Side-chain replacements in an antibody Fv against CyaY

We began with an antibody Fv that had no settled way of sitting on its target, the iron-sulfur cluster assembly protein CyaY from Azotobacter vinelandii. Its placement was too uncertain for any contact to be trusted. Every structure and binding effect you will meet here is a model prediction, and none is an experimental finding.

Here is the target sequence: MSLTEARFHELIDDLQQNVEDVFEDSDLDVDLENSAGVLSVRFENGSQLILSRQEPLRQLWLAARSGGFHFDYDEAGGRWICDASGDSLGELLARVTLEQIGEELEFPEL

And here is the starting design: VH: QVTLVESGGGVVQPGRSLRLSCAFSGFSLSTSGMGVGWIRQAPGKGLEWVAHIYWEDDKYYNPALKSRFTISRDNSKNTLYLQMNSLRAEDTAVYFCARIYYGSDFLFDYWGQGTTVTVSS VL: DIQMTQSPSFLSASVGDRVSITCKASQDIKRYVAWYQQKPGKAPKLLIYYASYLQSGVPDRFSGSGSGTDFTLTISSLQPEDFATYYCQQYYSYPWTFGQGTKLEIK

Here is the predicted structure of the unmutated complex.
């Protein structure tokens, strides 16, 4: 069953808030900007993560130093899953944050 | 108003080296989500990916070329380089410089006009 | 390395025609396909990414479809400026590879 437009945006808003909370609760100097439904996380070293929504495919897209990643929502598991690797969004965010700034963060089930 | 301009092409003998430059404007490679790369096209042939570099200096090469080609950049000059060593006749091609942009899913969205490299004895 | 095989190699068509060009990947590449247009003596131009997303500034008569191994570029009503060579590209894994090209000629 495909996501409705309204449910898709609710799920994306929730995941973006969870990501913001993780970074805000950390000791890291990050600049968070959420504008027009796009979340930008800018680290002190100048590197960045960008989380955007792609409504026609009902996908979350993550741009990181290592590349672009595309996630489908898994209704059964309640998580966003990378279409190429099968990693959850939480797993991939933890990995790319470690790669970009050398910090280990834990993300909730996303 | 993104532009990329390649230079440094020419005619060289096999075994020699050549350094290509790409001067770009309208974006900075220091900006997250940006990259620049080289794609080549032999006369009458298709496109072949050579190498690219991302904003944090991560570099990726066509493995067939990695032993002889080195990509690098100078952010203060908004310039990308391709050092080509031990050139062979099969390296004869037009070499394009192209921008990588996260908004186009990290694909080559703006291209230069190319510079021609001819390797012949 | 992932091979991308285009069909046909040559296509002759008239202005106003609906044309399709196909691209086959040697393995499952999900939706990681781009399409480029190249006119003689010019650099390629990105048309489509992620199998079906239209690049900014590209006319909506261009569309892309497919997933897995089989992909299609469609031009719904051919215009004089569309006569060019078209390339697909996979970016699922390194090295990034292109199809051999499809030359679209005026009939």
């Amino acid at each position: 069953m495909s996501l409705t437009e309204a449910r898709f945006h609710e799920l994306i808003d929730d995941l973006q808030q969870n990501v913001e909370d993780v970074f805000e609760d950390s000791d890291l100097d990050v600049d968070l900007e959420n504008s027009a439904g796009v979340l930008s996380v800018r680290f002190e070293n100048g590197s960045q993560l960008i989380l955007s929504r792609q409504e026609p495919l009902r996908q979350l897209w993550l741009a990181a130093r290592s590349g672009g990643f595309h996630f489908d929502y898994d209704e059964a598991g309640g998580r966003w899953i990378c279409d190429a690797s099968g990693d959850s969004l939480g797993e991939l965010l933890a990995r790319v944050t470690l790669e970009q700034i050398g910090e280990e963060l834990e993300f909730p089930e996303l | 108003q993104v532009t990329l301009v390649e230079s440094g092409g020419g005619v060289v003998q096999p075994g020699r080296s050549l350094r290509l430059s790409c001067a770009f404007s309208g974006f900075s490679l220091s900006t997250s989500g940006m990259g620049v790369g080289w794609i080549r096209q032999a006369p009458g042939k298709g496109l072949e990916w050579v190498a690219h570099i991302y904003w944090e200096d991560d570099k990726y090469y066509n493995p067939a070329l990695k032993s002889r080609f080195t990509i690098s950049r100078d952010n203060s000059k908004n310039t990308l380089y391709l050092q080509m060593n031990s050139l062979r006749a099969e390296d004869t091609a037009v070499y394009f410089c192209a921008r990588i942009y996260y908004g186009s899913d990290f694909l080559f969205d703006y291209w230069g006009q190319g510079t021609t490299v001819t390797v012949s004895s | 390395d992932i091979q991308m095989t285009q069909s046909p190699s040559f296509l002759s068509a008239s202005v106003g025609d609906r044309v399709s060009i196909t691209c086959k990947a040697s393995q499952d590449i999900k939706r990681y396909v781009a399409w480029y247009q190249q006119k003689p003596g010019k650099a390629p131009k990105l048309l489509i990414y992620y199998a079906s997303y239209l690049q900014s500034g590209v006319p909506d008569r261009f569309s892309g479809s497919g997933s897995g191994t089989d992909f299609t570029l469609t031009i719904s009503s051919l215009q004089p400026e569309d006569f060019a060579t078209y390339y697909c590209q996979q970016y699922y894994s390194y090295p990034w590879t292109f199809g051999q090209g499809t030359k679209l000629e005026i009939k």

I will mark antibody residues VH or VL, numbered sequentially along each chain and not by an antibody scheme. Unmarked residues belong to CyaY.

The first candidate combined VL Y91W and VL W96Y in CDR-L3, and predicted binding was reduced. One aromatic side chain grew while the other shrank. The Fv had no reliable placement before or after, so contacts could not explain the loss. We stayed with the starting design.

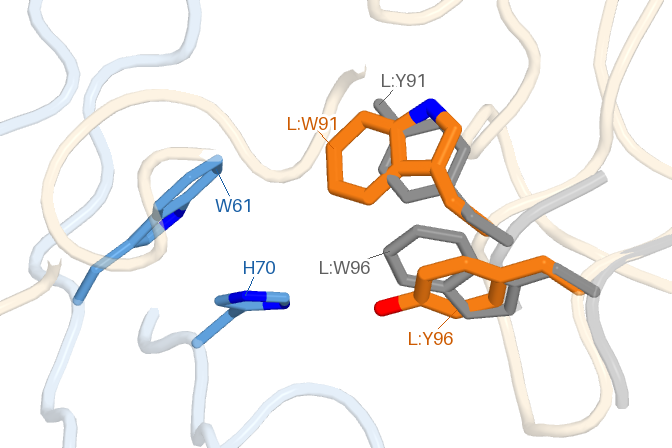
VL Y91W and VL W96Y near W61 and H70, with the old binder laid onto the new pose, old side chains gray, new ones orange and target residues blue. Dashes in these pictures mark polar contacts in a single prediction; only those that persist from model to model count as bonds in the text.

Next came VH S32L in CDR-H1, which probably reduced predicted binding. A small hydroxyl side chain gave way to a larger, purely hydrophobic one. The complex remained unsettled, leaving no structural explanation, and the leucine was dropped.

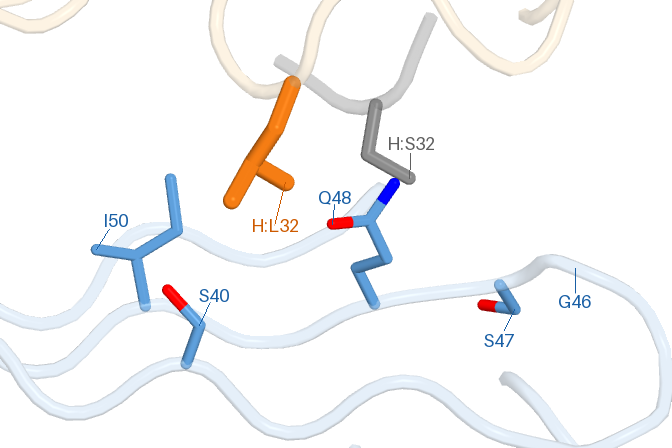
VH S32L with S40, G46, S47, Q48 and I50.

With VH F106Y in CDR-H3, predicted binding was essentially unchanged. The Fv did now take a definite position, with the tyrosine lying against A63, G67 and G68 and hydrogen bonding to the backbone of A64. Glycines leave a strand's backbone exposed, which can suit a flat ring. Still, those plausible contacts brought no clear advantage, and the phenylalanine stayed.

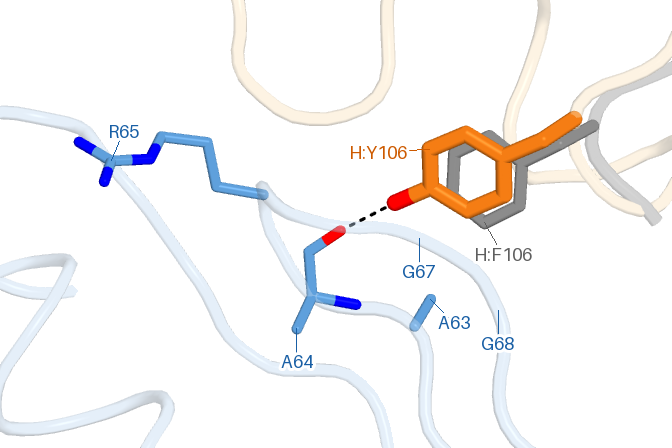
VH F106Y beside A63, A64, R65, G67 and G68.

In the same loop, VH Y102W improved predicted binding. The tyrosine had no dependable contacts, whereas the tryptophan rested on I50 and A63, both in strands of the target. Those side chains offer a nonpolar patch, and the broader indole ring probably covered it better than a phenol could. This became the best design so far.

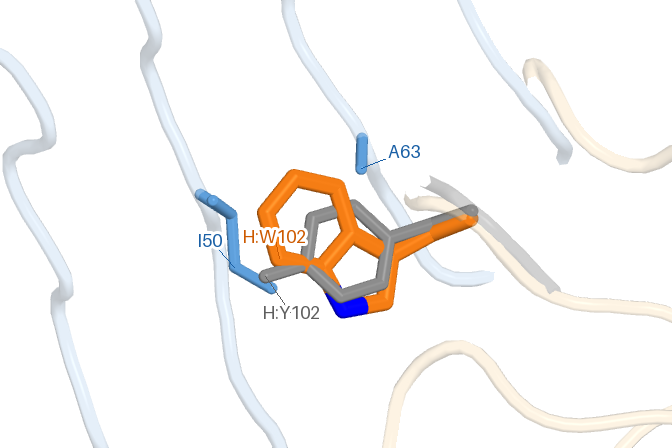
VH Y102W with I50 and A63.

Pairing the reversal, VH W102Y, with VL S93R in CDR-L3 greatly reduced predicted binding. The indole's contact with I50 and A63 was gone, and so was any well-defined placement. VL S93 had made no lasting contact with the target. Losing the tryptophan was a likely cause, although the new arginine may have contributed. Neither replacement was kept.

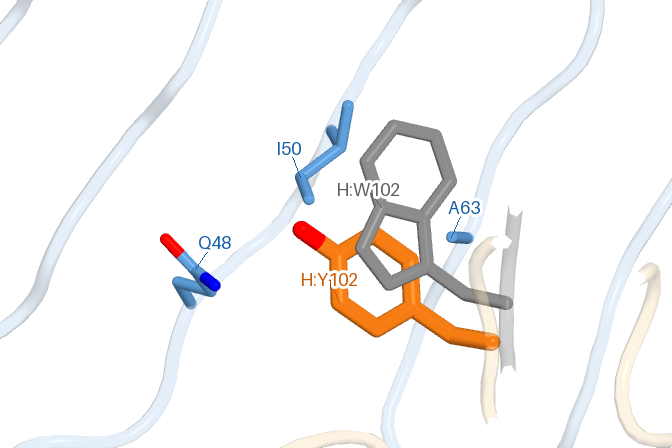
VH W102Y near Q48, I50 and A63.

Another candidate joined VH W102Y to VH S32T and VH M34V in CDR-H1. Predicted binding was reduced. In the best design so far, VH S32 hydrogen bonded to the backbone of G46 and leaned on Q48, VH W102 covered I50 and A63, and VH M34 had no regular partner. Afterwards the Fv could not be placed with confidence. That again fitted a need for the indole, though the three effects could not be separated, and all three were discarded.

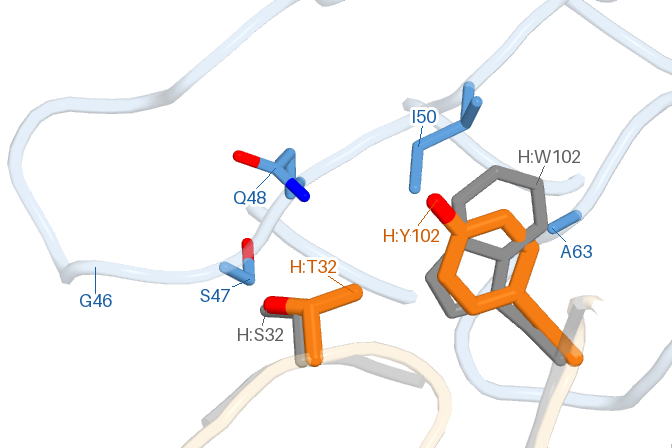
VH S32T and VH W102Y with G46, S47, Q48, I50 and A63.

Then we had VH S104N in CDR-H3, and predicted binding improved. Neither serine nor asparagine consistently touched CyaY, so the contacts did not explain this. An amide can help shape a loop through local hydrogen bonds, but here that is only a guess. The asparagine was carried forward alongside VH W102.

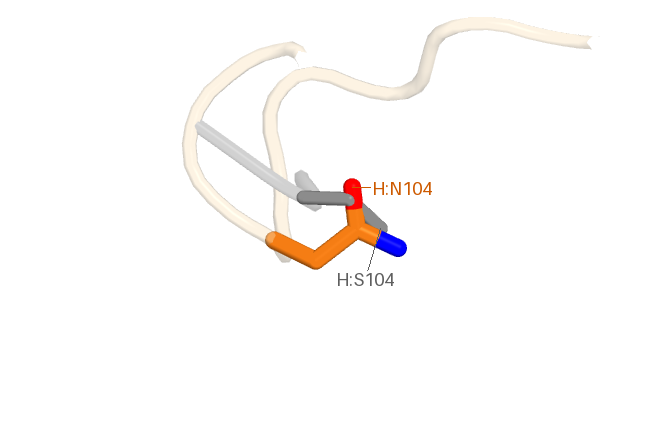
VH S104N, with no target residue near enough to draw.

Over in CDR-L1, VL R31V sharply reduced predicted binding. The arginine had lain against L57, in a helix of the target, and with valine the whole arrangement became uncertain. You might expect valine to suit a leucine neighbor. But arginine has a long hydrocarbon stem beneath its charge, and a short, branched side chain may have lacked the reach. The charge may have mattered too. The arginine was retained.

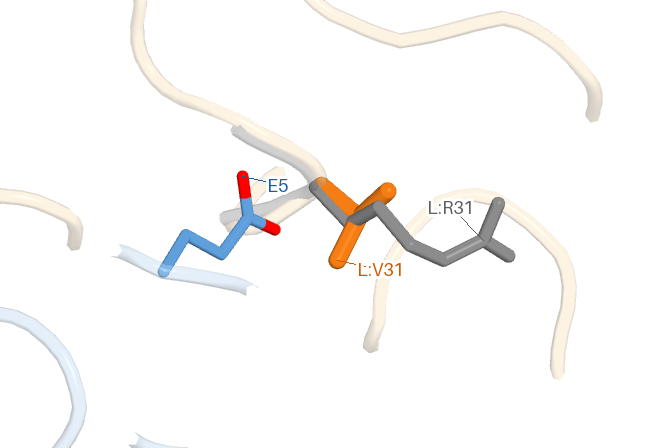
VL R31V and target E5, with the old binder laid onto the new pose.

VH G33A and VH M34V came together in CDR-H1, and the result was improved predicted binding. The alanine just grazed Q48 and I50, where glycine had made no lasting contact, and VH position 34 still had no steady partner. Meanwhile, VH S32 lost its hydrogen bond and packing with Q48, and VH W102 lost a contact with V38. The contacts therefore explained the gain poorly, and perhaps the loop was simply better shaped. Both replacements entered the best design so far, with the credit undivided.

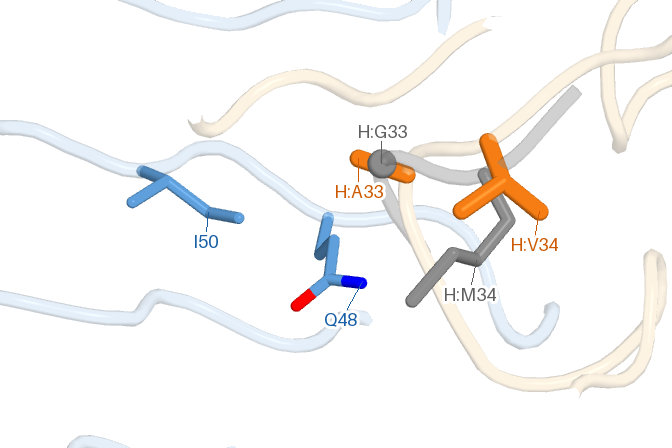
VH G33A and VH M34V near Q48 and I50.

The following candidate changed three loops, with VH G103S in CDR-H3, VL Y53W in CDR-L2 and VL Y94T in CDR-L3. Predicted binding was greatly reduced, and the Fv no longer sat in a definite position. Of the old residues, only VL Y53 had steadily engaged the target, nestling among Q54, P56, L57 and W61. A bulkier ring might have fitted that site badly, but this candidate alone could not establish it. The set was rejected.

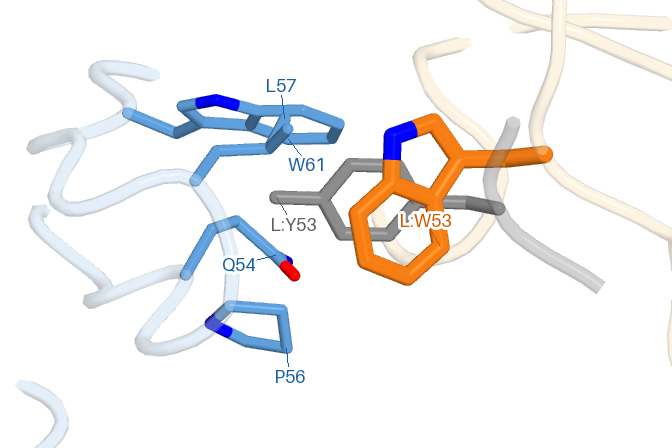
VL Y53W among Q54, P56, L57 and W61.

On its own, VH G103S improved predicted binding and was adopted. Neither glycine nor serine held a contact with CyaY, so any explanation is indirect; giving up glycine may have made the loop less floppy. The result also pointed to the VL replacements as the likely source of the preceding loss.

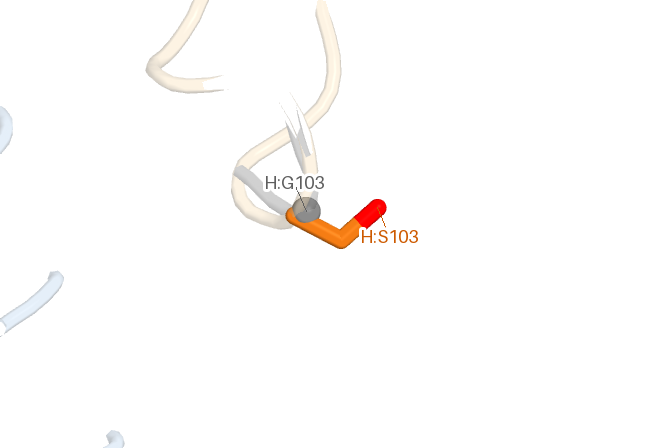
VH G103S, with no target residue within drawing distance.

In CDR-H2, VH E56D brought a large reduction in predicted binding. The glutamate had no consistent partner, while the shorter aspartate pressed against R65 and formed a salt bridge with it. However, VH D58 lost both its own salt bridge and its packing with that arginine. The two acids apparently competed for one partner, and the original pairing seems to have been more favorable. A new contact has to be weighed against whatever it displaces. We kept the glutamate.

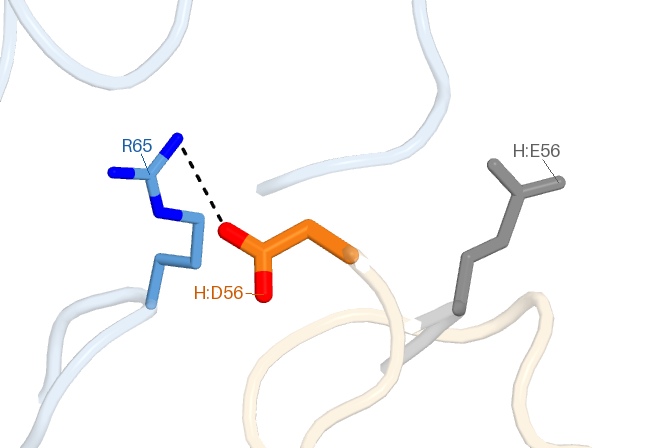
VH E56D beside R65.

A candidate spanning all three VH loops carried VH A33V, VH W55F and VH S103Q. Predicted binding improved. Valine settled onto I50, which alanine had only brushed, plausibly extending the nonpolar cover given by VH W102. The phenylalanine kept the tryptophan's contacts with G46 and S47 but let go of R65, and VH E56 now lay against that arginine. The glutamine, like the serine before it, found no steady partner. No single replacement could claim the gain, and all three passed into the best design so far.

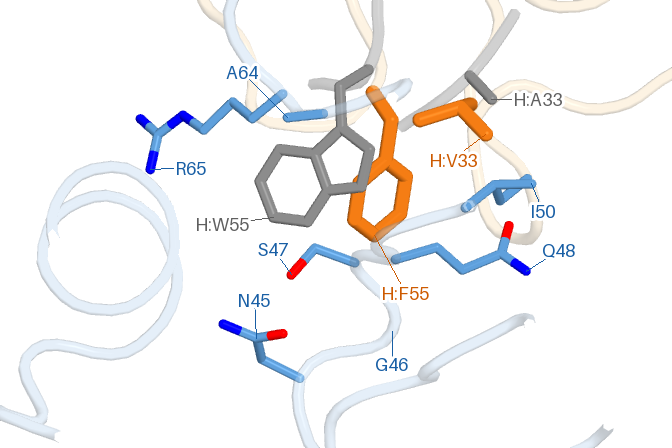
VH W55F and VH A33V with target residues including G46, S47, I50 and R65.

When VH D105T in CDR-H3 was combined with VL K30Y in CDR-L1, predicted binding was strongly reduced. The aspartate had sat against W61 and H70 and hydrogen bonded to the histidine, while the lysine had only skimmed D83 and A84. With the replacements, no trustworthy placement remained. Removing the carboxylate from H70 was one plausible cause, and removing a positive charge near D83 was another. Both original residues stayed.

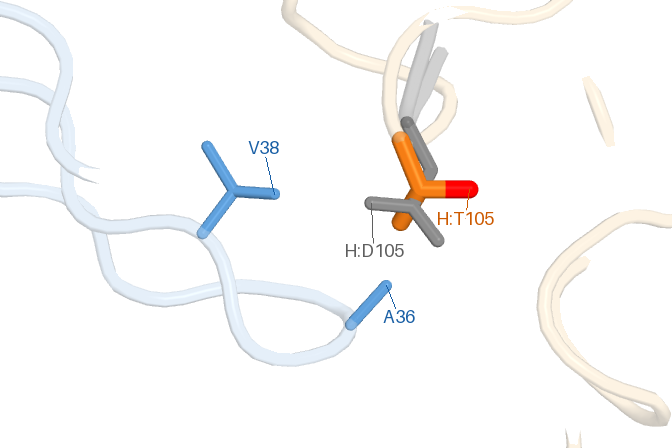
VH D105T with A36 and V38, the old binder laid onto the new pose.

VH F55W, together with VH Y101E in CDR-H3 and VL Y94T, slightly reduced predicted binding. The tryptophan met N45 and G46, where phenylalanine had met G46 and S47, and VH V33 gained a contact with A63. The other two positions had no persistent target contact before or after. This candidate was set aside, but its mild loss suggested that VL Y94T was tolerable, adding to the earlier suspicion of VL Y53W.

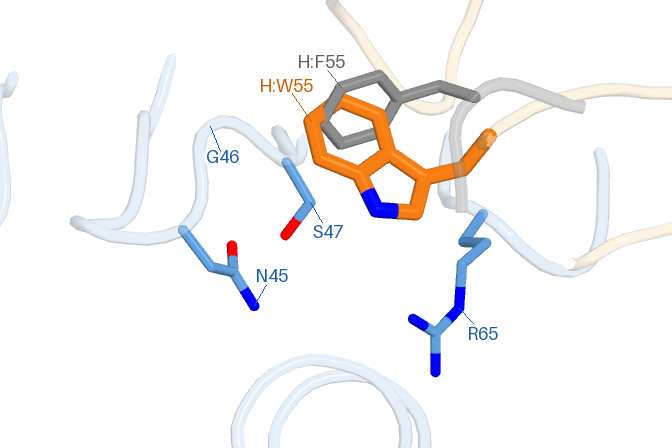
VH F55W near N45, G46, S47 and R65.

With VH V33A, VH F55W and VH Y101T, predicted binding was reduced. Alanine gave up the valine's hold on I50. The tryptophan left G46 and lay on S47, A64 and R65, while VH E56 lost its contact with R65. VH S32 regained its packing with Q48, and VH position 101 still had no steady partner. The result fitted a preference for valine and phenylalanine at their two sites without isolating either, and nothing was carried forward.

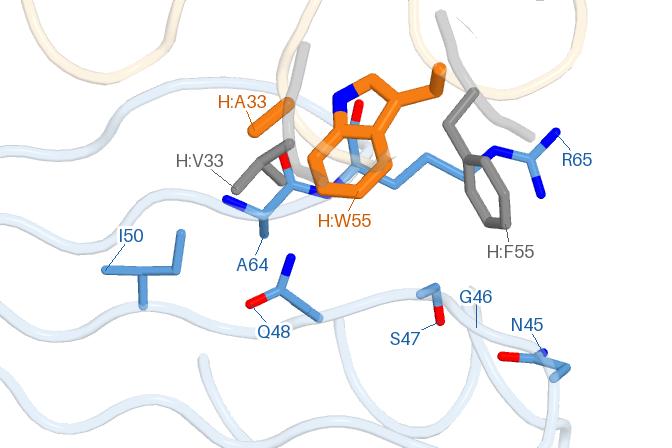
VH F55W and VH V33A with target residues including G46, S47, I50, A64 and R65.

The best design overall thus carried VH G33V, VH M34V, VH W55F, VH Y102W, VH G103Q and VH S104N, with VL untouched. Its predicted binding was greatly improved over the start, and its modelled interface was well defined.

Here is its sequence: VH: QVTLVESGGGVVQPGRSLRLSCAFSGFSLSTSVVGVGWIRQAPGKGLEWVAHIYFEDDKYYNPALKSRFTISRDNSKNTLYLQMNSLRAEDTAVYFCARIYWQNDFLFDYWGQGTTVTVSS VL: DIQMTQSPSFLSASVGDRVSITCKASQDIKRYVAWYQQKPGKAPKLLIYYASYLQSGVPDRFSGSGSGTDFTLTISSLQPEDFATYYCQQYYSYPWTFGQGTKLEIK

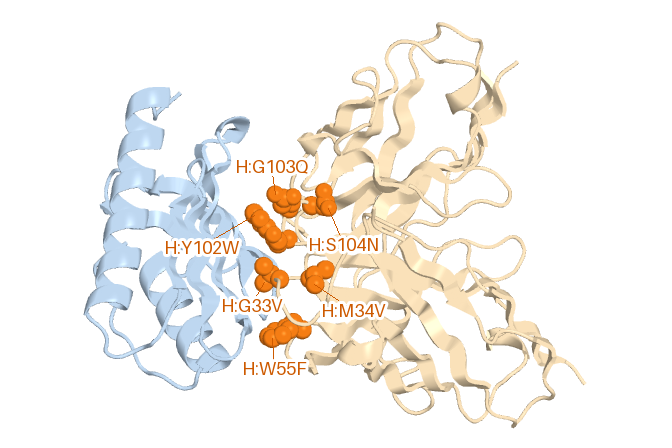
The whole final complex, with CyaY pale blue, the Fv pale orange and side chains that differ from the start as orange spheres.

So what does CyaY want from a binder? The predictions favored nonpolar cover across its strands: tryptophan at VH 102 over I50 and A63, valine at VH 33 against I50, and phenylalanine at VH 106 over A63, G67 and G68, where tyrosine offered no clear gain. They leaned toward phenylalanine over tryptophan at VH 55, against G46 and S47, although neither that position nor VH 33 was ever changed alone. The favored polar anchors were aspartates, VH D58 paired with R65 and VH D105 with H70, with glutamate at VH 56 alongside R65.

On the VL side, the favored design relied on tyrosines, which can both pack and hydrogen bond. VL Y32 bonded to H70 and D83, VL Y50 bonded to Q59 and D83 while covering L57, W61 and H70, and VL Y49 rested on W61. VL Y53 fitted among Q54, P56, L57 and W61, and the long side chain of VL R31 reached L57. The predictions also favored serine or glutamine at VH 103 and asparagine at VH 104, for reasons the contacts did not reveal.

They argued against shrinking VH W102 to tyrosine, shortening VL R31 to valine, or putting an aspartate at VH 56 where it could take R65 from VH D58. More tentatively, because other replacements came along, they argued against enlarging VL Y53 or removing the acid at VH 105.